User: I have an 81-residue minibinder aimed at a hemerythrin-like domain-containing protein from Eubacteriales Family XII. Incertae Sedis. How does it sit before any mutation is made?
Target sequence: MHIYKWDESLKTDHANVDNDNHTIVKTAQTLSNLILRNDDHNKIIEAAKSLENVIFAHFELEEMMQLYSNFNNYNEHKRQHARLLKEFTRLINRIVSDPESKAHASELDRLIEQTYFDHIRKHDTEAAKYILQRDYYHN
Starting binder sequence: MTLVEVMKKAFKIAFESKENGEFTEKQEYALDVIILYSAGVISISETIARVKKLLREDKEKLSPEFAELLDIFVEKLEELQ

Folding the sequences together gives this model.
């Protein structure tokens, strides 16, 4: 079982689980499972690097969406991204240094909660609400 | 090219079009659809339907580069189904 509880209440038309379009959670689940079963260390390290790359790419997309929608909080979001990425880089460095430690899975879970559930979903939802206020004209 | 990279490029092209005064209402609609998809407000199927309709009915109101990118976007979404 994954260390992240995927809540069934998230299976609305918002489609987070159906789309699995947030590769971050899927990649994090893969990494967590590899850590917890003490799998091949090269696999653990490669999954960790893959997760960092996926997070970076998604943050870049989020920043562009914020710029497009006249970004009420663009600079604050950029600062939050830099902070979260730094925390992931520190975790990745610890994993590379000690891939045998299962304690990394708990640290990963905390960072994913902060990054995906507390940050990405919140701000993506805010951007969508802003767009929905404009989108009265016949879809 | 990943789905995320396709979406990022759509915004980059749109920003360039805005700087040149060539950004259209239909390109704005397409970006709105991408944001609604990314936030999970509309499904993959609805996203595909809206973009295909735009490409079918309003392609001439999109720059050729942007229209081509929307074709790729639809292809990537269809791979997820």
């Amino acid at each position: 079982m994954h260390i992240y509880k995927w809540d069934e209440s998230l299976k609305t038309d918002h489609a987070n689980v159906d789309n699995d379009n947030h590769t971050i959670v899927k990649t994090a689940q893969t990494l967590s499972n590899l850590i917890l079963r003490n799998d091949d260390h090269n696999k653990i390290i490669e999954a960790a690097k893959s997760l960092e790359n996926v997070i970076f790419a998604h943050f870049e997309l989020e920043e562009m969406m914020q710029l497009y929608s006249n970004f009420n909080n663009y600079n604050e979001h950029k600062r939050q991204h830099a902070r979260l990425l730094k925390e992931f880089t520190r975790l990745i460095n610890r994993i590379v240094s000690d891939p045998e430690s299962k304690a990394h899975a708990s640290e990963l879970d905390r960072l994913i909660e902060q990054t995906y559930f507390d940050h990405i979903r919140k701000h993506d939802t805010e951007a969508a609400k802003y767009i929905l206020q404009r989108d009265y004209y016949h879809n | 090219m990943t789905l995320v990279e396709v979406m990022k490029k759509a915004f980059k092209i749109a920003f360039e079009s805005k700087e040149n005064g060539e950004f259209t209402e239909k390109q704005e609609y397409a970006l709105d659809v991408i944001i609604l998809y990314s936030a999970g407000v509309i499904s993959i199927s609805e996203t595909i339907a809206r973009v295909k309709k735009l490409l079918r009915e309003d392609k001439e109101k999109l720059s050729p580069e942007f229209a081509e990118l929307l074709d790729i976007f639809v292809e990537k979404l269809e791979e997820l189904q």

Advisor: It lies mostly through its first two helices. On helix 1, the binder's V4, M7, F11 and F15 form a greasy stripe over the target's A57, L61, M64, M65, L67 and Y68. On helix 2, the binder's L31, I35 and L36 cover Y68, M65, A127, A128, I131 and L132 of the target. Charge adds to this: binder K8 pairs with target E60, and binder E28 and D32 pair with target R134. Helix 3 contributes little beyond I44, which rests on target N19. Nothing here has been assayed; the structures and every effect on binding are a model's predictions. This design is the first baseline.

User: Round one changes two residues on helix 2: Y to H at position 37 and A to L at position 39. Is binding to the target increased, decreased or unchanged?

Advisor: Decreased, by prediction, so the baseline stays. Y37 only grazes target N19 and N21, and H37 only grazes N19. A39 touches target D124, while the larger L39 also reaches A127 and A128. The binder shifts, though: V4 and K8 both lose L61, and S38 loses M65. The gain at position 39 may not repay those losses, but the pair can't be split into separate effects.

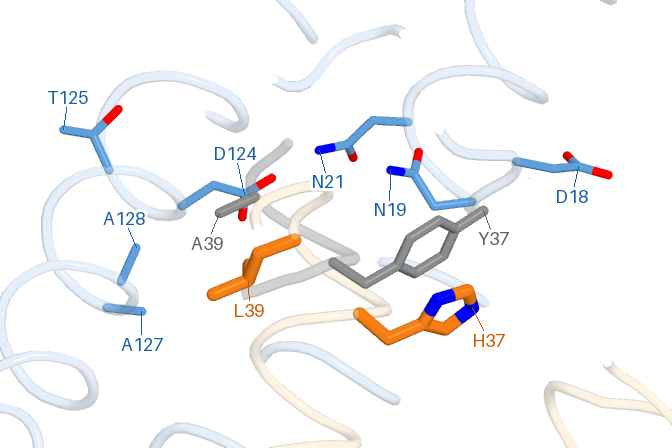
Close-up of Y to H at position 37 and A to L at position 39, with target residues including N19, D124, A127 and A128; the old side chains are gray, the new ones orange and the target's residues blue. The close-ups each come from a single predicted structure, whose polar contacts are dashed; the description keeps to bonds found in a majority of the models.

User: Next, D to E at position 32, also on helix 2. How is the favourability of binding affected?

Advisor: It is predicted to be about the same, and the baseline stays. D32 hydrogen-bonds to target Y68, rests against I131 and forms a salt bridge with R134. E32 loses the hydrogen bond but keeps the other two. Both residues are acidic, so the preserved charge pairing probably explains much of the tolerance.

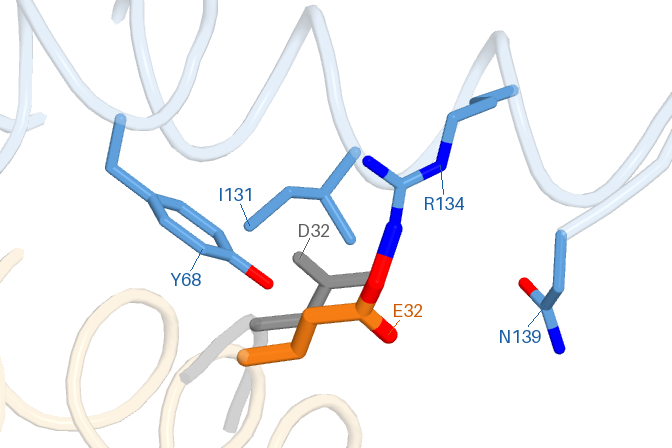
Close-up of D to E at position 32, with target residues Y68, I131, R134 and N139.

User: On helix 1, take F to W at position 11. Stronger or weaker?

Advisor: Much weaker, the model predicts, and the baseline stays. F11 sits among target L61, M64, M65 and Y68, in the middle of the helix 1 stripe. With W11 the model can't settle on a reliable placement for the binder, so there are no new contacts to read. Tryptophan is bulkier than phenylalanine, and one possible reason is that this spot lacks room for it.

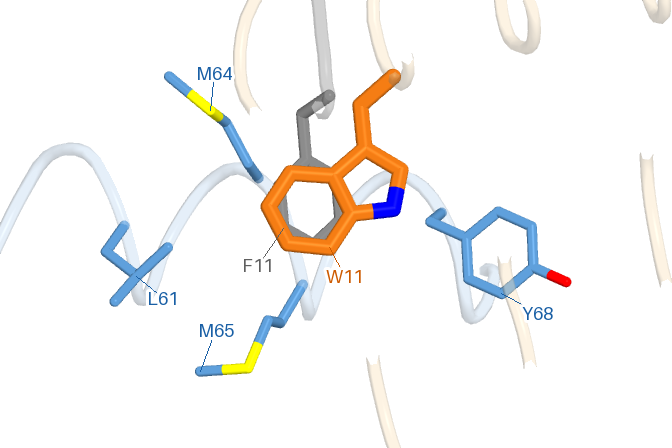
Close-up of F to W at position 11, with target residues L61, M64, M65 and Y68.

User: This round pairs K to R at position 12, on helix 1, with A to Y at position 39, on helix 2. Is that a favourable change for binding the target?

Advisor: Yes, it is predicted to be favourable, and both mutations enter the baseline. K12 rests on target M64, which R12 only grazes. Position 39 changes far more: A39 touches just D124, while Y39 spreads over H14, V17, M65, A128, I131 and L132, and its backbone hydrogen-bonds to H14. The pose shifts, bringing L36 onto Y136 but costing F15 its contact with M64, E28 its salt bridge with R134, and I35 its contact with I131. The broad aromatic surface of Y39 is a likely contributor, though the two mutations aren't tested apart.

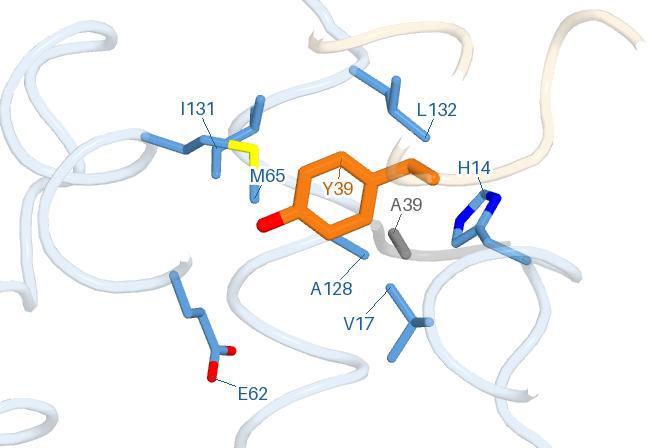
Close-up of A to Y at position 39, with target residues including H14, V17, M65, A128, I131 and L132.

User: From that baseline, M to I at position 7 on helix 1 comes together with L to E at position 31 on helix 2. Weaker or stronger?

Advisor: Far weaker, by prediction, so neither is kept. I7 still meets target L61, as M7 does, and E31 still lies against Y68, as L31 does. Elsewhere, V4 loses A57 and L61, and F11 loses M64, while A14 gains Y68 and both I35 and L36 gain I131. A charged side chain in a greasy contact is a plausible cause, but this round can't say how much each mutation matters.

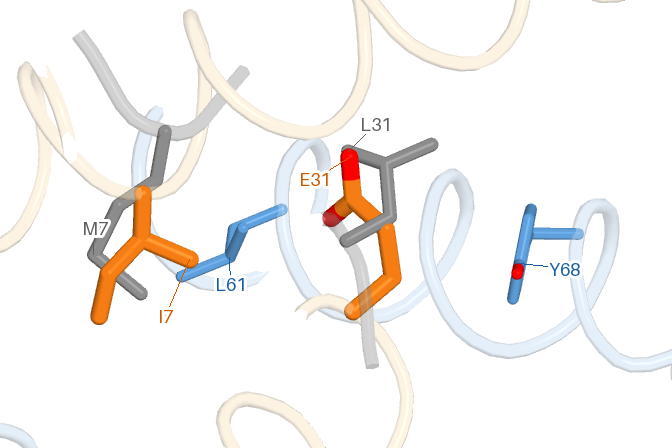
Close-up of M to I at position 7 and L to E at position 31, with target residues L61 and Y68.

User: Now position 31 by itself, L to N. I'm worried it might wreck binding. Should I be?

Advisor: Yes, binding is predicted to worsen greatly, and the baseline stays. L31 lies on the ring of target Y68. With N31 the model gives no trustworthy placement, so its contacts can't be compared. Asparagine is polar and smaller than leucine, so it probably offers Y68 a poorer greasy partner.

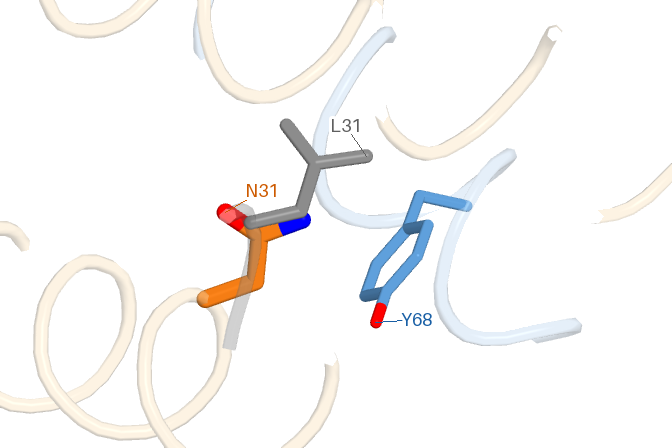
Close-up of L to N at position 31, with target residue Y68.

User: Two helix 2 residues change together next: Y to W at position 37 and Y to Q at position 39. Increased, decreased or unchanged binding?

Advisor: Decreased, in the model's estimate, and the baseline stays. Y37 rests on target N16 and hydrogen-bonds to it through its backbone; W37 only grazes N16. Y39 gives up H14, V17, M65, I131 and L132. In its place, Q39 touches D124, T125, A127 and A128, with a side-chain hydrogen bond to the backbone of A128. The binder also shifts, and V4 loses A57 and L61. Losing the broad aromatic contact at position 39 may hurt, but W37 could share the blame.

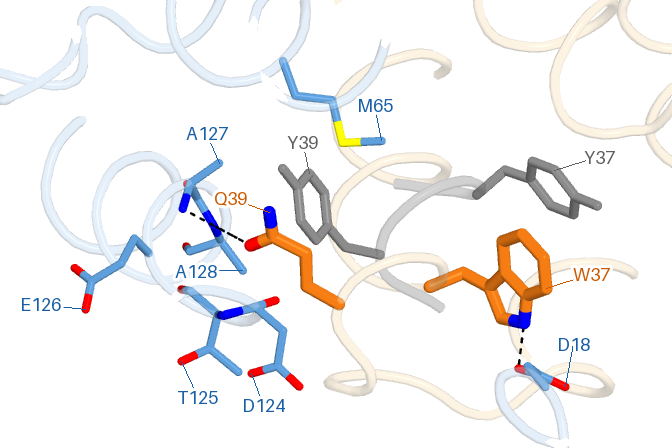
Close-up of Y to W at position 37 and Y to Q at position 39, with target residues including M65, D124, T125, A127 and A128.

User: Back on helix 1, K to A at position 8. Does the favourability of binding go up or down?

Advisor: Up, according to the prediction, and A8 joins the baseline. K8 touches target E60, L61 and M64 and forms a salt bridge with E60. A8 keeps only E60 and L61, without the salt bridge. Binder R12 now pairs with E60 instead, F15 regains M64, and D32 hydrogen-bonds to Y68. The likely reading is that a small residue here costs little once a neighbour can supply the positive charge.

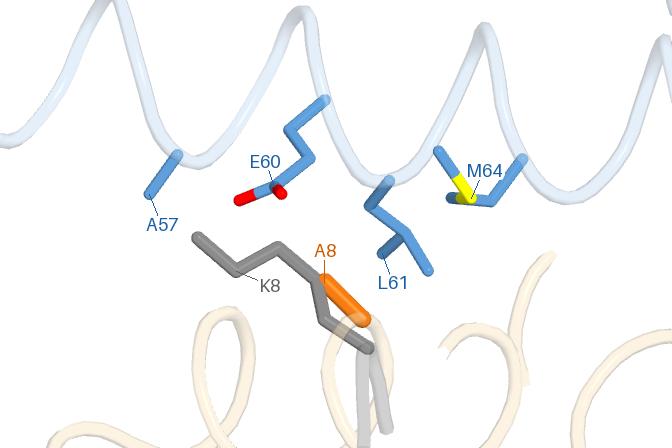
Close-up of K to A at position 8, with target residues A57, E60, L61 and M64.

User: This round joins F to Q at position 11 with L to M at position 31. Stronger or weaker?

Advisor: Much weaker, as modelled, so the baseline stays. F11 covers target L61, M64, M65 and Y68, and L31 covers Y68. With both replaced, the binder has no dependable predicted placement. Swapping an aromatic ring for polar glutamine in a greasy patch is a probable cause, but M31 can't be cleared or blamed from this pair.

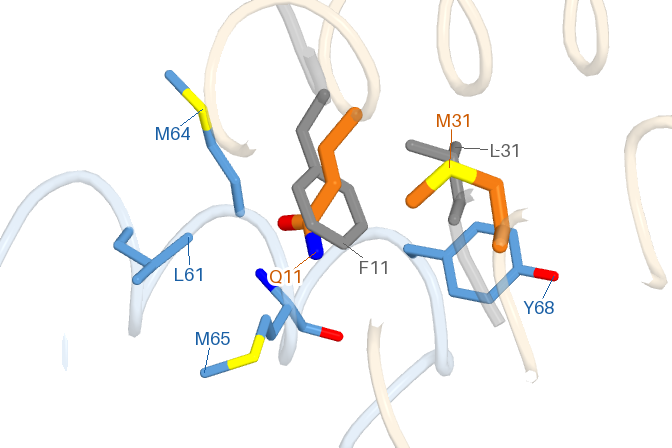
Close-up of F to Q at position 11 and L to M at position 31, with target residues L61, M64, M65 and Y68.

User: Helix 3 now, with K to R at position 53. Is it a favourable change?

Advisor: Neutral, by prediction: about equal to the baseline, which stays. K53 has no lasting contact with the target, and R53 only grazes N139. Both side chains are positively charged and sit at the margin, which fits the small effect.

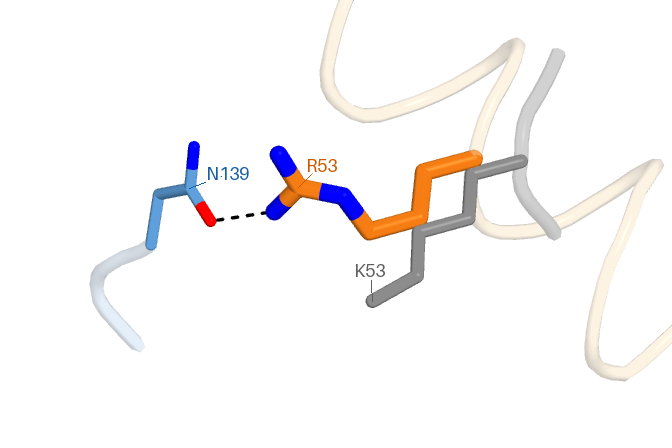
Close-up of K to R at position 53, with target residue N139.

User: Position 7 alone, M to I. Weaker or stronger?

Advisor: Weaker, the model suggests, and M7 stays in the baseline. Both M7 and I7 rest on target L61, so the listed contacts don't explain the drop. The two side chains are greasy but differ in shape, and that may matter here.

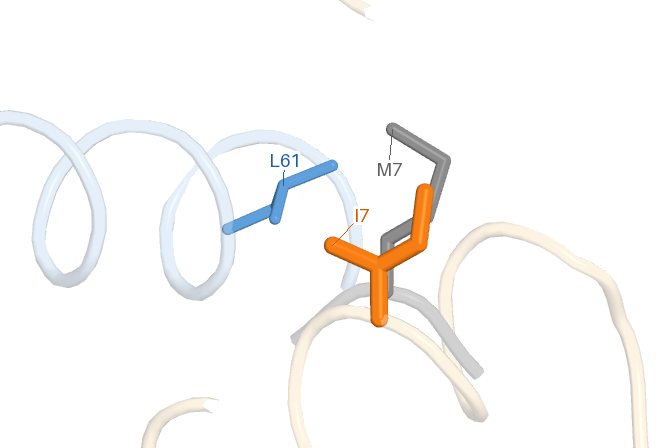
Close-up of M to I at position 7, with target residue L61.

User: Near the start of helix 2, K to R at position 26 goes with Y to K at position 29. Should I worry that this wrecks binding?

Advisor: No, predicted binding stays about the same, and the baseline is kept. Neither K26 nor R26 holds a lasting contact with the target. Y29 rests on target N139, and K29 loses that touch. The contact with N139 therefore seems to add little, at least when both mutations are present.

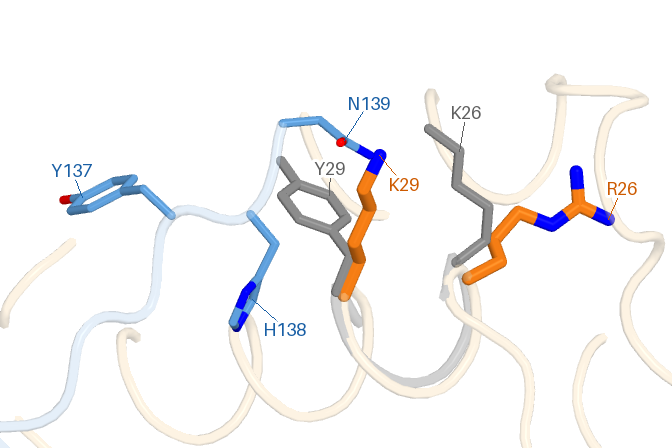
Close-up of K to R at position 26 and Y to K at position 29, with target residues Y137, H138 and N139.

User: Further along helix 2, L to K at position 36 comes with Y to M at position 39. Increased, decreased or unchanged?

Advisor: Strongly decreased, in prediction, so the baseline stays. L36 rests on target Y136, and K36 makes no lasting contact at all. Y39 spans H14, V17, M65, A128, I131 and L132, while M39 keeps only H14, I131 and L132. The pair swaps greasy and aromatic surface for a charge and a narrower side chain, which probably explains the loss, though not which mutation costs more.

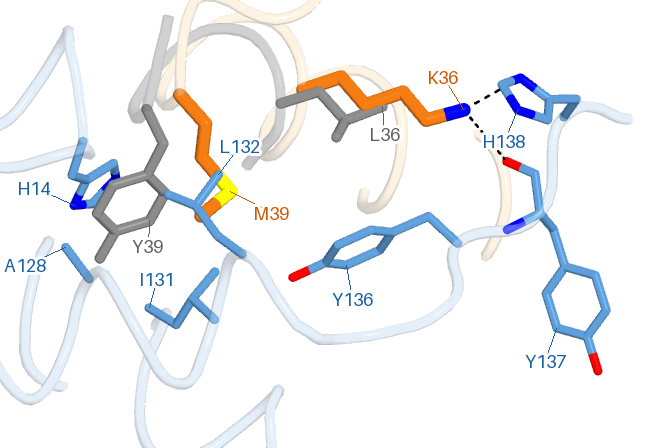
Close-up of L to K at position 36 and Y to M at position 39, with target residues including H14, I131, L132 and Y136.

User: One mutation on each of the first two helices: A to N at position 8 and D to W at position 32. How is favourability affected?

Advisor: It goes down, by prediction, and the baseline stays. A8 touches target E60 and L61; N8 keeps both and adds side-chain hydrogen bonds to the backbone of A57 and L61. D32 hydrogen-bonds to Y68 and touches Y136, while W32 covers Y68, S69, Y136 and Y137 without that bond. Nearby, I35 and L36 lose Y136, and Y39 loses L132. Bulky W32 may be crowding its neighbours, but N8 could also contribute.

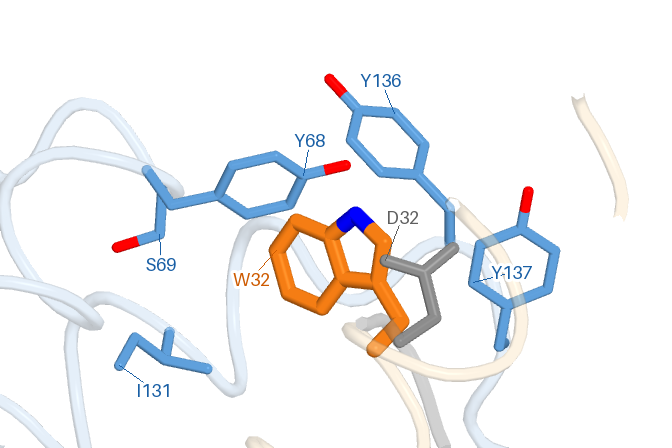
Close-up of D to W at position 32, with target residues Y68, S69, I131, Y136 and Y137.

User: Position 31 again, this time L to K. Stronger or weaker?

Advisor: Much weaker, the prediction says, and L31 stays. L31 rests on target Y68, and with K31 the model finds no placement it can stand behind. The likely trouble is a charged side chain where a greasy one meets an aromatic ring.

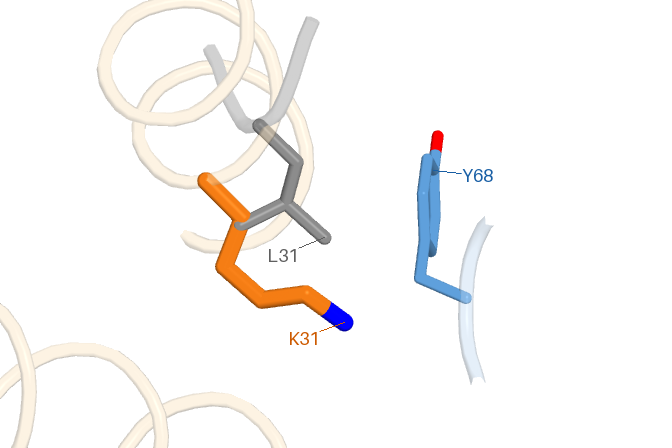
Close-up of L to K at position 31, with target residue Y68.

User: And position 8 alone, A to Q. Is it favourable for binding the target?

Advisor: No, it is predicted to be unfavourable, and A8 stays. Q8 looks busier than A8: it hydrogen-bonds to E60 and to the backbone of A57, and it touches L61 and M64. Yet D32 loses its hydrogen bond to Y68. The extra contacts don't translate into better predicted binding, perhaps because a larger polar side chain fits less easily here.

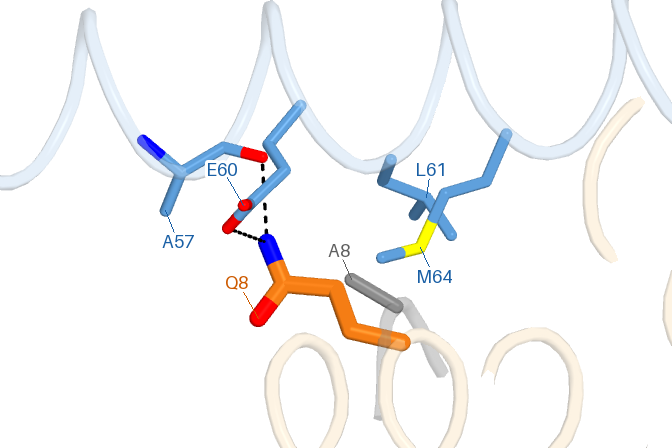
Close-up of A to Q at position 8, with target residues A57, E60, L61 and M64.

User: Two more on helix 2: E to K at position 28 and A to F at position 30. Weaker or stronger?

Advisor: Stronger, by prediction, and both enter the baseline. The contacts don't explain why. E28 and K28 each only graze target Y68, and neither A30 nor F30 holds a lasting contact. On helix 1, V4 gains D20 and H58 but loses L61, E5 gains A57, A8 loses E60, and F15 loses M64. The credit can't be divided between the two mutations.

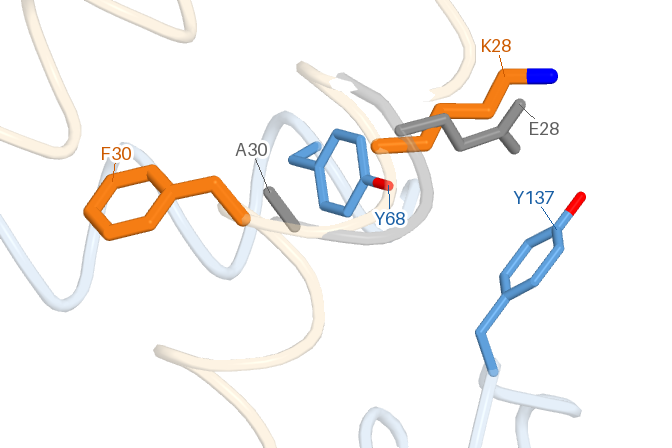
Close-up of E to K at position 28 and A to F at position 30, with target residues Y68 and Y137.

User: Which design is best overall, and how does it differ from the start?

Advisor: The current baseline is the best, and it is predicted to bind far better than the start. It carries K to A at position 8, K to R at 12, E to K at 28, A to F at 30 and A to Y at 39.
Final binder sequence: MTLVEVMAKAFRIAFESKENGEFTEKQKYFLDVIILYSYGVISISETIARVKKLLREDKEKLSPEFAELLDIFVEKLEELQ

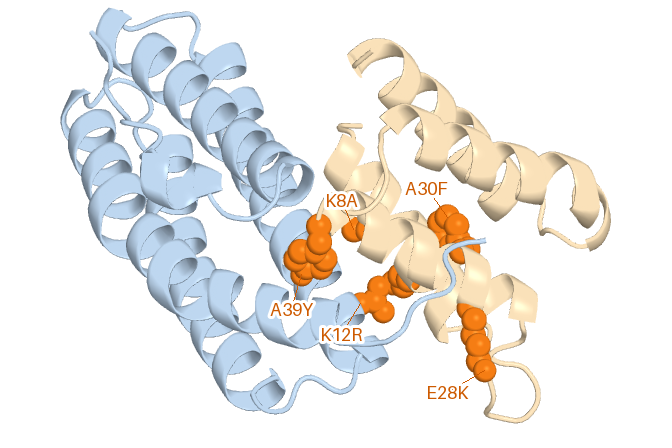
The whole final complex, with the target in pale blue, the binder in pale orange and the side chains that differ from the start as orange spheres.

User: So what does this target want from a binder?

Advisor: The predictions favor a greasy, well-fitted surface from the first two helices. On helix 1, F11 meets target L61, M64, M65 and Y68. Tryptophan fails there alone, and glutamine fails alongside a second mutation, so phenylalanine is the safe choice. M7 on L61 is also worth keeping, since isoleucine is predicted to be weaker.

On helix 2, L31 needs to stay greasy against Y68. Asparagine and lysine each do great predicted harm alone, and glutamate does badly in a pair. Methionine is unresolved, because it appears only with the F11 change. Position 39 favors tyrosine, which reaches H14, V17, M65, A128, I131 and L132. Leucine, glutamine and methionine all appear in weaker pairs, so that preference is suggestive, not isolated. L36 on Y136 looks worth keeping greasy, with the same caution.

Position 8 favors small alanine over lysine or glutamine, and asparagine also loses in a pair. Positive charge facing E60 can come from R12. At position 32, an acidic residue suits the site: glutamate matches aspartate in the starting design, while tryptophan falls in a pair.

Positions 26, 29 and 53 tolerate the changes tried, so they promise little gain. K28 and F30 are worth keeping together, without a clear reason from the contacts. Above all, avoid putting polar or charged side chains into the greasy patch around Y68, and don't assume that more contacts mean stronger predicted binding.